The target is acylphosphatase from Bacteroidota.

Target sequence: MKAVKISVRGKVQGVFFRASAKHQAKSLSLVGWCRNEADGSVLINIEGKEQDVNDFIDWCSLGPELSKVEEVMVELIPVTQGFEDFEIRR

Starting nanobody, numbered sequentially along the chain: QVQLQESGGGLVQPGGSLRLSCAASGSFTGIHFGGWYRQVPGKERELVATIASNGKTYFADSARGRFTISRGNAKNTVYLQMNNLKPEDTAVYYCWSLVVGEIYTTTWGQGTQVTVSS

In silico complex, binder last:
Amino acid sequence: MKAVKISVRGKVQGVFFRASAKHQAKSLSLVGWCRNEADGSVLINIEGKEQDVNDFIDWCSLGPELSKVEEVMVELIPVTQGFEDFEIRR
Amino acid sequence: QVQLQESGGGLVQPGGSLRLSCAASGSFTGIHFGGWYRQVPGKERELVATIASNGKTYFADSARGRFTISRGNAKNTVYLQMNNLKPEDTAVYYCWSLVVGEIYTTTWGQGTQVTVSS
Repeated sequence: MKAVKISVRGKVQGVFFRASAKHQAKSLSLVGWCRNEADGSVLINIEGKEQDVNDFIDWCSLGPELSKVEEVMVELIPVTQGFEDFEIRR
Repeated sequence: QVQLQESGGGLVQPGGSLRLSCAASGSFTGIHFGGWYRQVPGKERELVATIASNGKTYFADSARGRFTISRGNAKNTVYLQMNNLKPEDTAVYYCWSLVVGEIYTTTWGQGTQVTVSS
């Protein structure tokens, strides 16, 4: 099990990033959340099997078709097992 | 303290080939995700190709079928092989990588000029 906090910067808001992230997370059986940040970034908290978390990080580095990902930062965080689904937060 | 250094750029005739290299140096444990962007002066950077941690690749439409992307055995080098080059491929090529440390961070190279001209 692995848990990460991901900050994604660039043209990443208003391009379906969060909806696409939810789709990706569900397809990889990952739980957590994502939200838009006031500084224009997307913040993602994700938890699941290590290889599936790594695959999600790879996806974030590319992003959905309309996005332009310019910066990614990933911080390892403690696994909580406190999530049952992946949700988009305000 | 990770630096990316591009090499392999230069002047080539239309139809020619170049191999760009991106070498990571400094304190790190590897490259998680590698990519190449290019930029024509006065225009935005555009994605050319990427290679994921599991080896899966992606190519922009302009590069698909002509370019390939790969890793070196030590996973600290990313290569872009460019074949059948066209004048519209003229740009500064930047490597861009998600580098693994205590925190994974993206890092850009300084760029290498590719000029396709007769």

All structures and binding changes here are computer predictions, not laboratory measurements.

What does changing the binder's serine 53 to aspartate, in CDR2, do?

Prediction: A large loss. Ser53 hydrogen bonds through side chain and backbone to Asp58 on the target's helix, whereas the mutant has no reliable modelled pose. Repulsion between neighbouring carboxylates is a likely cause. The starting sequence remains the working design.

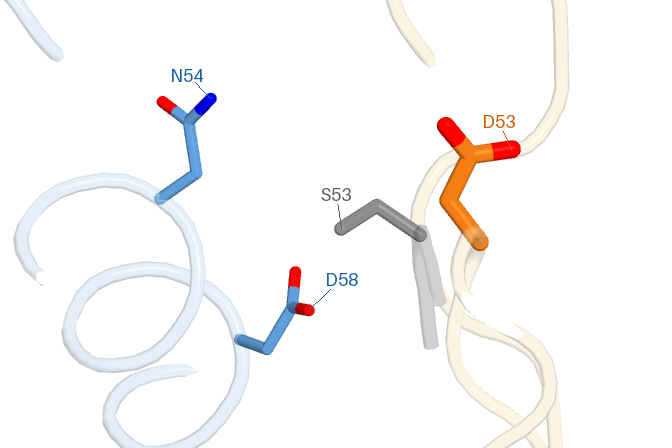
Serine 53 to aspartate near target Asn54 and Asp58, with the old side chain gray, the new one orange and target residues blue. Only one of the repeated predictions is pictured each time, with dashes for its possible hydrogen bonds; the text goes by what most predictions agree on, which may be fewer bonds.

How does phenylalanine 33 to serine, in CDR1, fare?

Prediction: It is predicted to be helpful. The ring lay against target Asp58 and Ser61, while serine hydrogen bonds to Asp58. Binder Thr50 now reaches target Leu62, although His32 and Tyr104 give up some contacts. A smaller residue may let the binder settle better against the helix. This mutant becomes the working design.

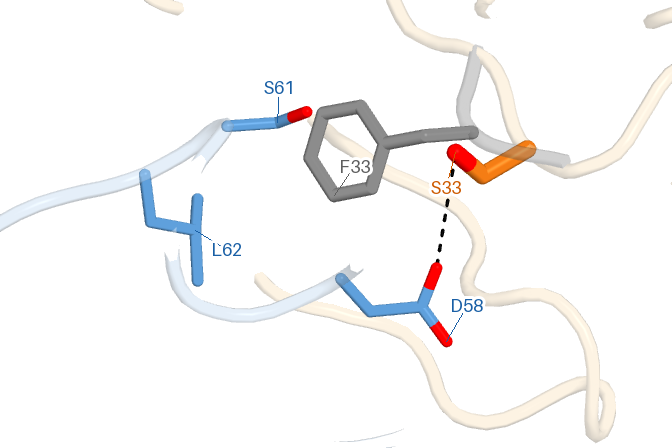
Phenylalanine 33 to serine, with target Asp58, Ser61 and Leu62.

What follows from leucine 98 to arginine, in CDR3?

Prediction: The substitution is predicted to be very harmful. Leu98 rests on Val72 in a target strand, and with arginine no dependable pose emerges. A long, charged side chain probably suits this nonpolar spot poorly. Leucine stays.

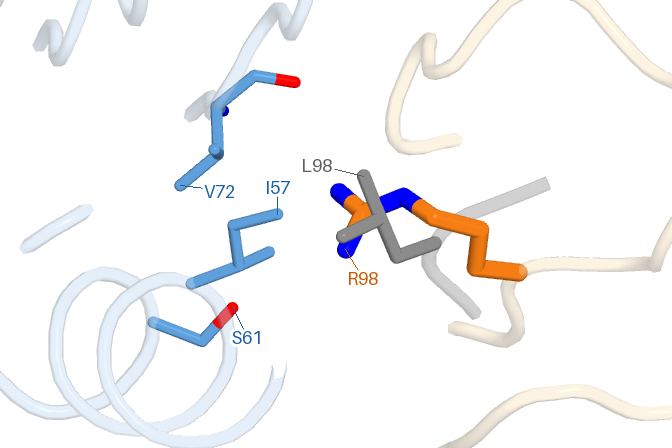
Leucine 98 to arginine, overlaid on the earlier pose, with target Ile57, Ser61 and Val72.

What about threonine 105 to glutamate, also in CDR3?

Prediction: Essentially no change. Threonine's contact with target Met73 gives way to a negative charge near target Glu71. Binder Tyr104 gains contacts with target Lys2 and Ile57, while Tyr58 and Ile103 lose some of theirs, so the effects may cancel. The working design keeps threonine.

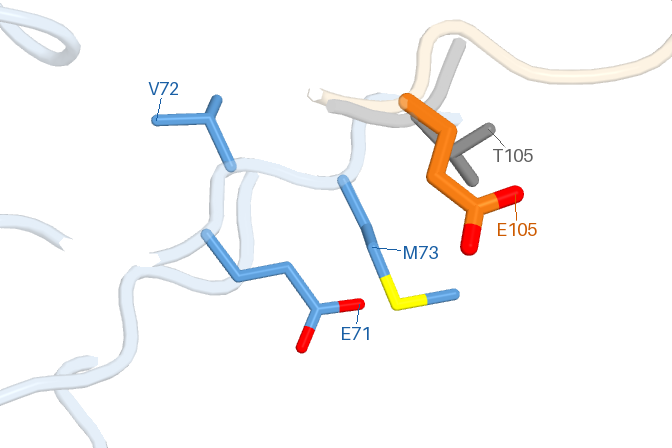
Threonine 105 to glutamate, with target Glu71, Val72 and Met73.

How does the binder respond to leucine 98 to phenylalanine?

Prediction: With a large predicted loss. Leucine's fit against target Val72 is replaced by an uncertain pose. Phenylalanine is also hydrophobic, so size and shape seem to matter here as well. The mutant is dropped.

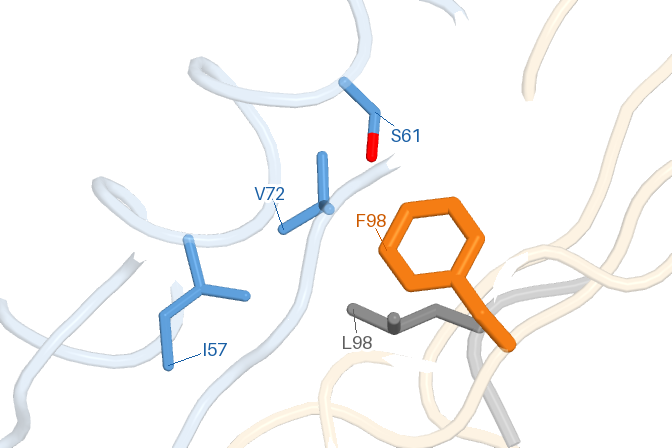
Leucine 98 to phenylalanine, overlaid on the earlier pose, with target Ile57, Ser61 and Val72.

What happens with serine 33 to alanine?

Prediction: This is predicted to be harmful. Alanine cannot hydrogen bond to target Asp58 and only grazes it. Binder His32 and Tyr104 recover earlier contacts, while Ile103 leaves target Met73. With several contacts shifting, the missing hydroxyl may not be the cause. Serine is retained.

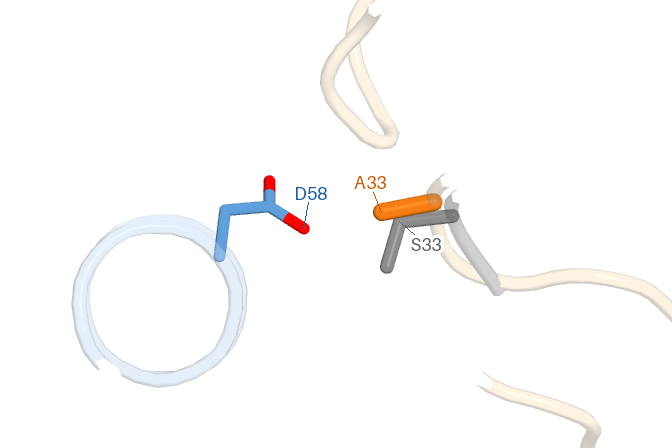
Serine 33 to alanine, with target Asp58.

What is the effect of tyrosine 104 to tryptophan, in CDR3?

Prediction: A gain. Both residues pair backbone to backbone with target Val74 and lie against Val74 and Leu76. The broader ring may cover these nonpolar side chains better, though it finds no new partner. Binder Ser33 loses its hydrogen bond to target Asp58, which suggests that bond is dispensable. The working design now carries Ser33 and Trp104.

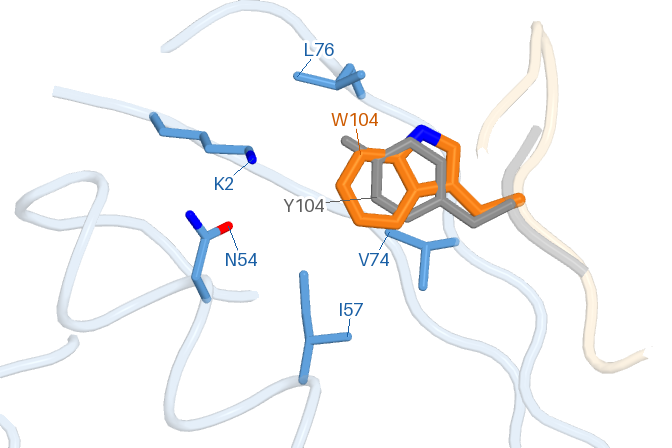
Tyrosine 104 to tryptophan, with target Lys2, Asn54, Ile57, Val74 and Leu76.

Where does leucine 98 to aspartate lead?

Prediction: To a large loss. Leucine covers target Val72, but the mutant cannot be placed on the target with any certainty. Burying a carboxylate against a nonpolar surface would be costly, which may explain this. Leucine is kept.

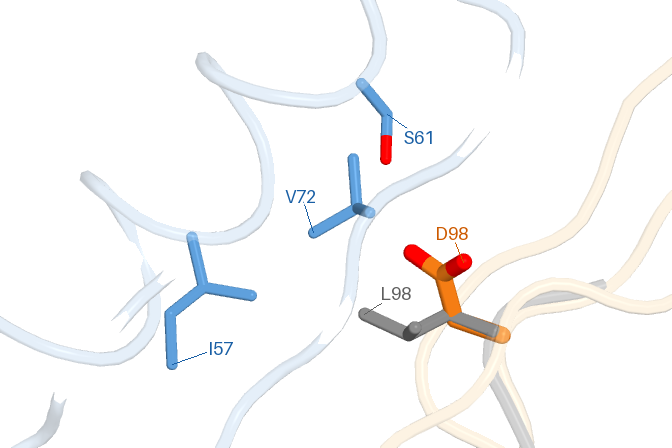
Leucine 98 to aspartate, overlaid on the earlier pose, with target Ile57, Ser61 and Val72.

What comes of serine 33 to arginine?

Prediction: It is predicted to be very harmful. Where serine now only brushes target Asp58, arginine forms a salt bridge with it and also leans on target Leu62. However, binder Ser53 loses its hydrogen bonds to Asp58. The bulky newcomer appears to displace an interaction worth more than the one it brings. The working design is unchanged.

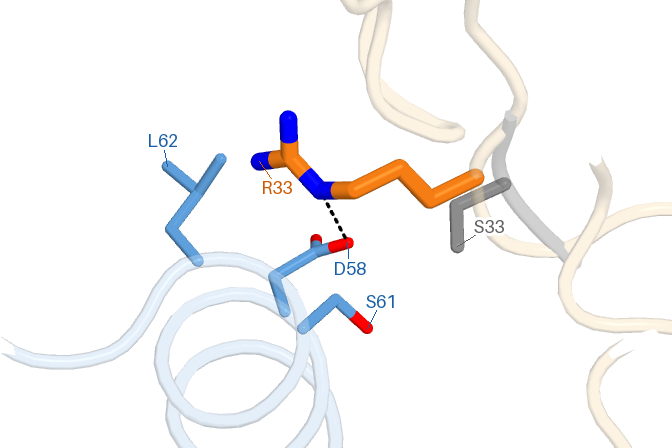
Serine 33 to arginine, with target Asp58, Ser61 and Leu62.

How does the binder's tyrosine 58 to serine, in CDR2, compare?

Prediction: The substitution is predicted to be harmless, with no real gain. Tyrosine only skims target Leu62, and serine makes no lasting contact, so this position seems to contribute little. Tyrosine stays.

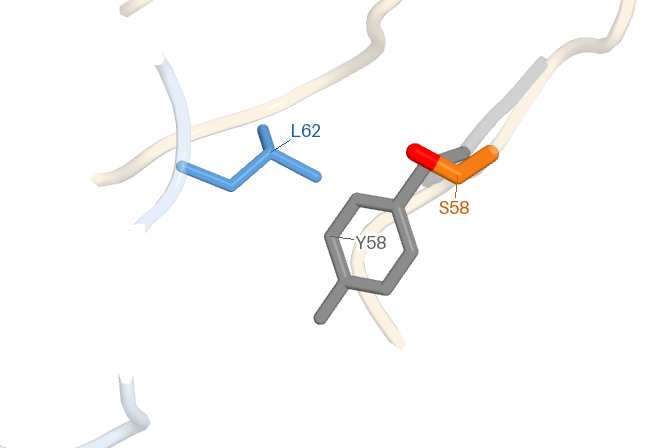
Binder tyrosine 58 to serine, with target Leu62.

What does serine 33 to glycine do?

Prediction: Little changes. Both residues make only marginal contact with target Asp58. Binder His32 regains a hydrogen bond to the backbone of target Asn54, and Trp104 reaches target Ile57. A side chain seems unnecessary here, though the contacts do not explain why alanine fared poorly in the earlier design. Ser33 remains.

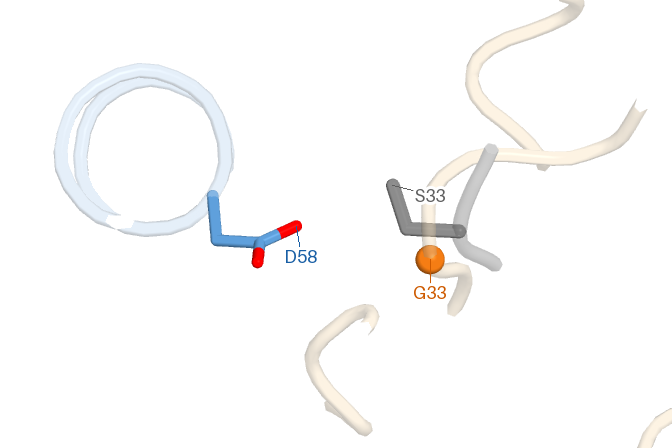
Serine 33 to glycine, with target Asp58.

And tryptophan 104 to phenylalanine?

Prediction: A large loss results. The backbone pairing and side-chain contact with target Val74 survive, but the smaller ring no longer reaches target Leu76, which both tyrosine and tryptophan touched. Reach across this patch probably matters. The working design keeps tryptophan.

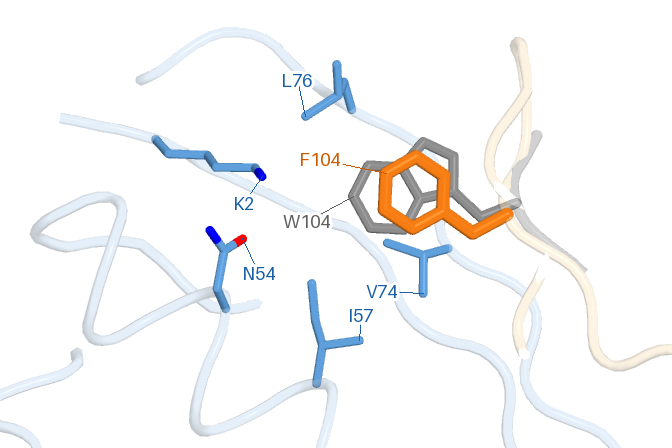
Tryptophan 104 to phenylalanine, with target Lys2, Asn54, Ile57, Val74 and Leu76.

How does histidine 32 to phenylalanine, in CDR1, turn out?

Prediction: This mutant brings a predicted gain. Histidine touches target Asn54 and hydrogen bonds to Asp58. Phenylalanine gives up that bond and lies along Asn54, Ile57 and Asp58 of the helix. Nonpolar contact, including that with Ile57, seems to repay the lost bond. Phe32 joins Ser33 and Trp104 in the working design.

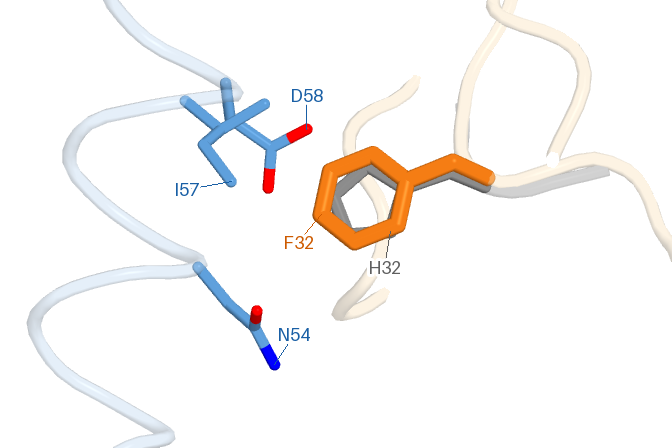
Histidine 32 to phenylalanine, with target Asn54, Ile57 and Asp58.

What is the result of serine 53 to tyrosine?

Prediction: It is predicted to be harmful. Tyrosine keeps the backbone hydrogen bond to target Asp58 but loses serine's side-chain bond. It rests on target Asn54 and Asp55 and hydrogen bonds to Asp55 and the Gln51 backbone, while binder Ser33 bonds to Asp58 again. These additions apparently cannot replace a small hydroxyl held close to Asp58. Serine stays.

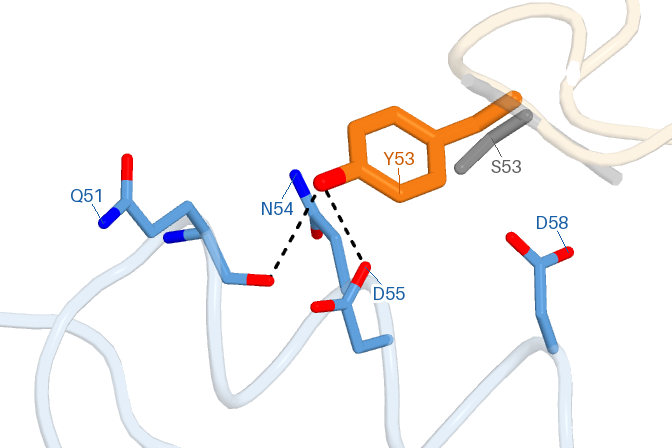
Serine 53 to tyrosine, with target Gln51, Asn54, Asp55 and Asp58.

What happens on changing phenylalanine 32 to tyrosine?

Prediction: The predicted loss is large. Tyrosine still touches target Asn54 and Ile57 and adds hydrogen bonds to the side chain and backbone of Asn54, but it loses contact with Asp58. Accommodating the hydroxyl may push the ring out of place, although the contacts hardly explain so large a drop. Phenylalanine is retained.

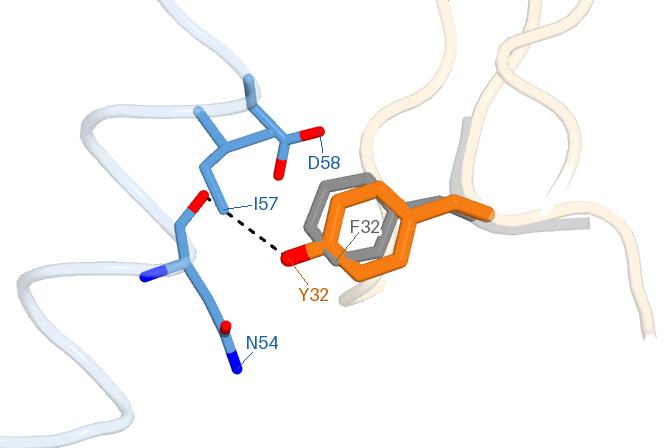
Phenylalanine 32 to tyrosine, with target Asn54, Ile57 and Asp58.

What does leucine 98 to alanine do?

Prediction: It is predicted to be very harmful. Leucine sits against target Val72, whereas the alanine mutant yields no trustworthy pose. A methyl group is probably too short to fill the space. Leucine stays.

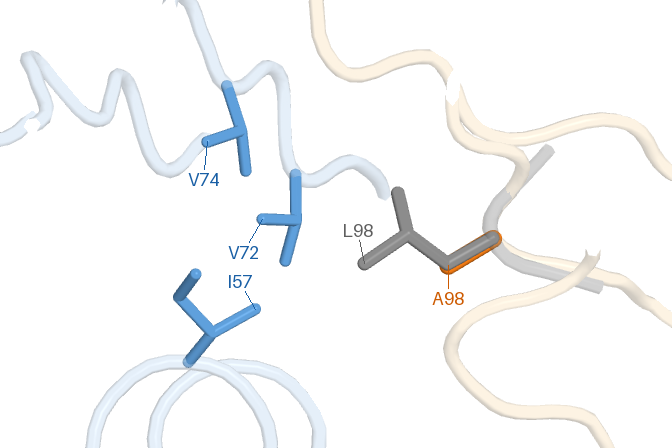
Leucine 98 to alanine, overlaid on the earlier pose, with target Ile57, Val72 and Val74.

The best design overall combines histidine 32 to phenylalanine, phenylalanine 33 to serine and tyrosine 104 to tryptophan. It shows a large predicted gain over the start, and its interface is modelled with confidence.

Final sequence: QVQLQESGGGLVQPGGSLRLSCAASGSFTGIFSGGWYRQVPGKERELVATIASNGKTYFADSARGRFTISRGNAKNTVYLQMNNLKPEDTAVYYCWSLVVGEIWTTTWGQGTQVTVSS

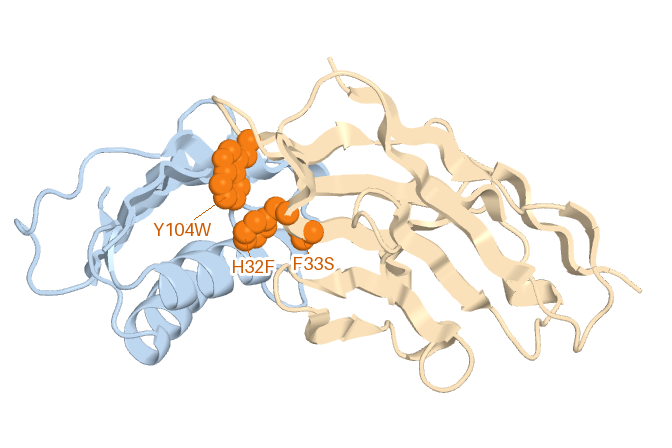
The whole final complex, with the target pale blue, the binder pale orange and the side chains that differ from the start as orange spheres.

The predictions favor a binder that grips both the target's helix around Asp58 and its strand around Val72 and Val74. At the helix, they favor a plain phenyl ring at binder position 32, serine at 53 to hydrogen bond with target Asp58, and serine or glycine at 33. At the strand, they favor leucine at 98 against target Val72 and a broad aromatic, tryptophan, at 104 against Val74. Backbone pairing by binder Trp104 and Thr106 and a salt bridge from binder Glu44 to target Lys68 also appear in the model, though their separate worth is untested. Binder positions 58 and 105 each tolerate the substitution tried.

The predictions argue against an acidic or bulky residue at binder position 53, bulk or alanine at 33, tyrosine at 32, phenylalanine at 104, and charged, aromatic or very small residues at 98. On this surface they favor a close fit over extra hydrogen bonds or salt bridges that cost an existing contact.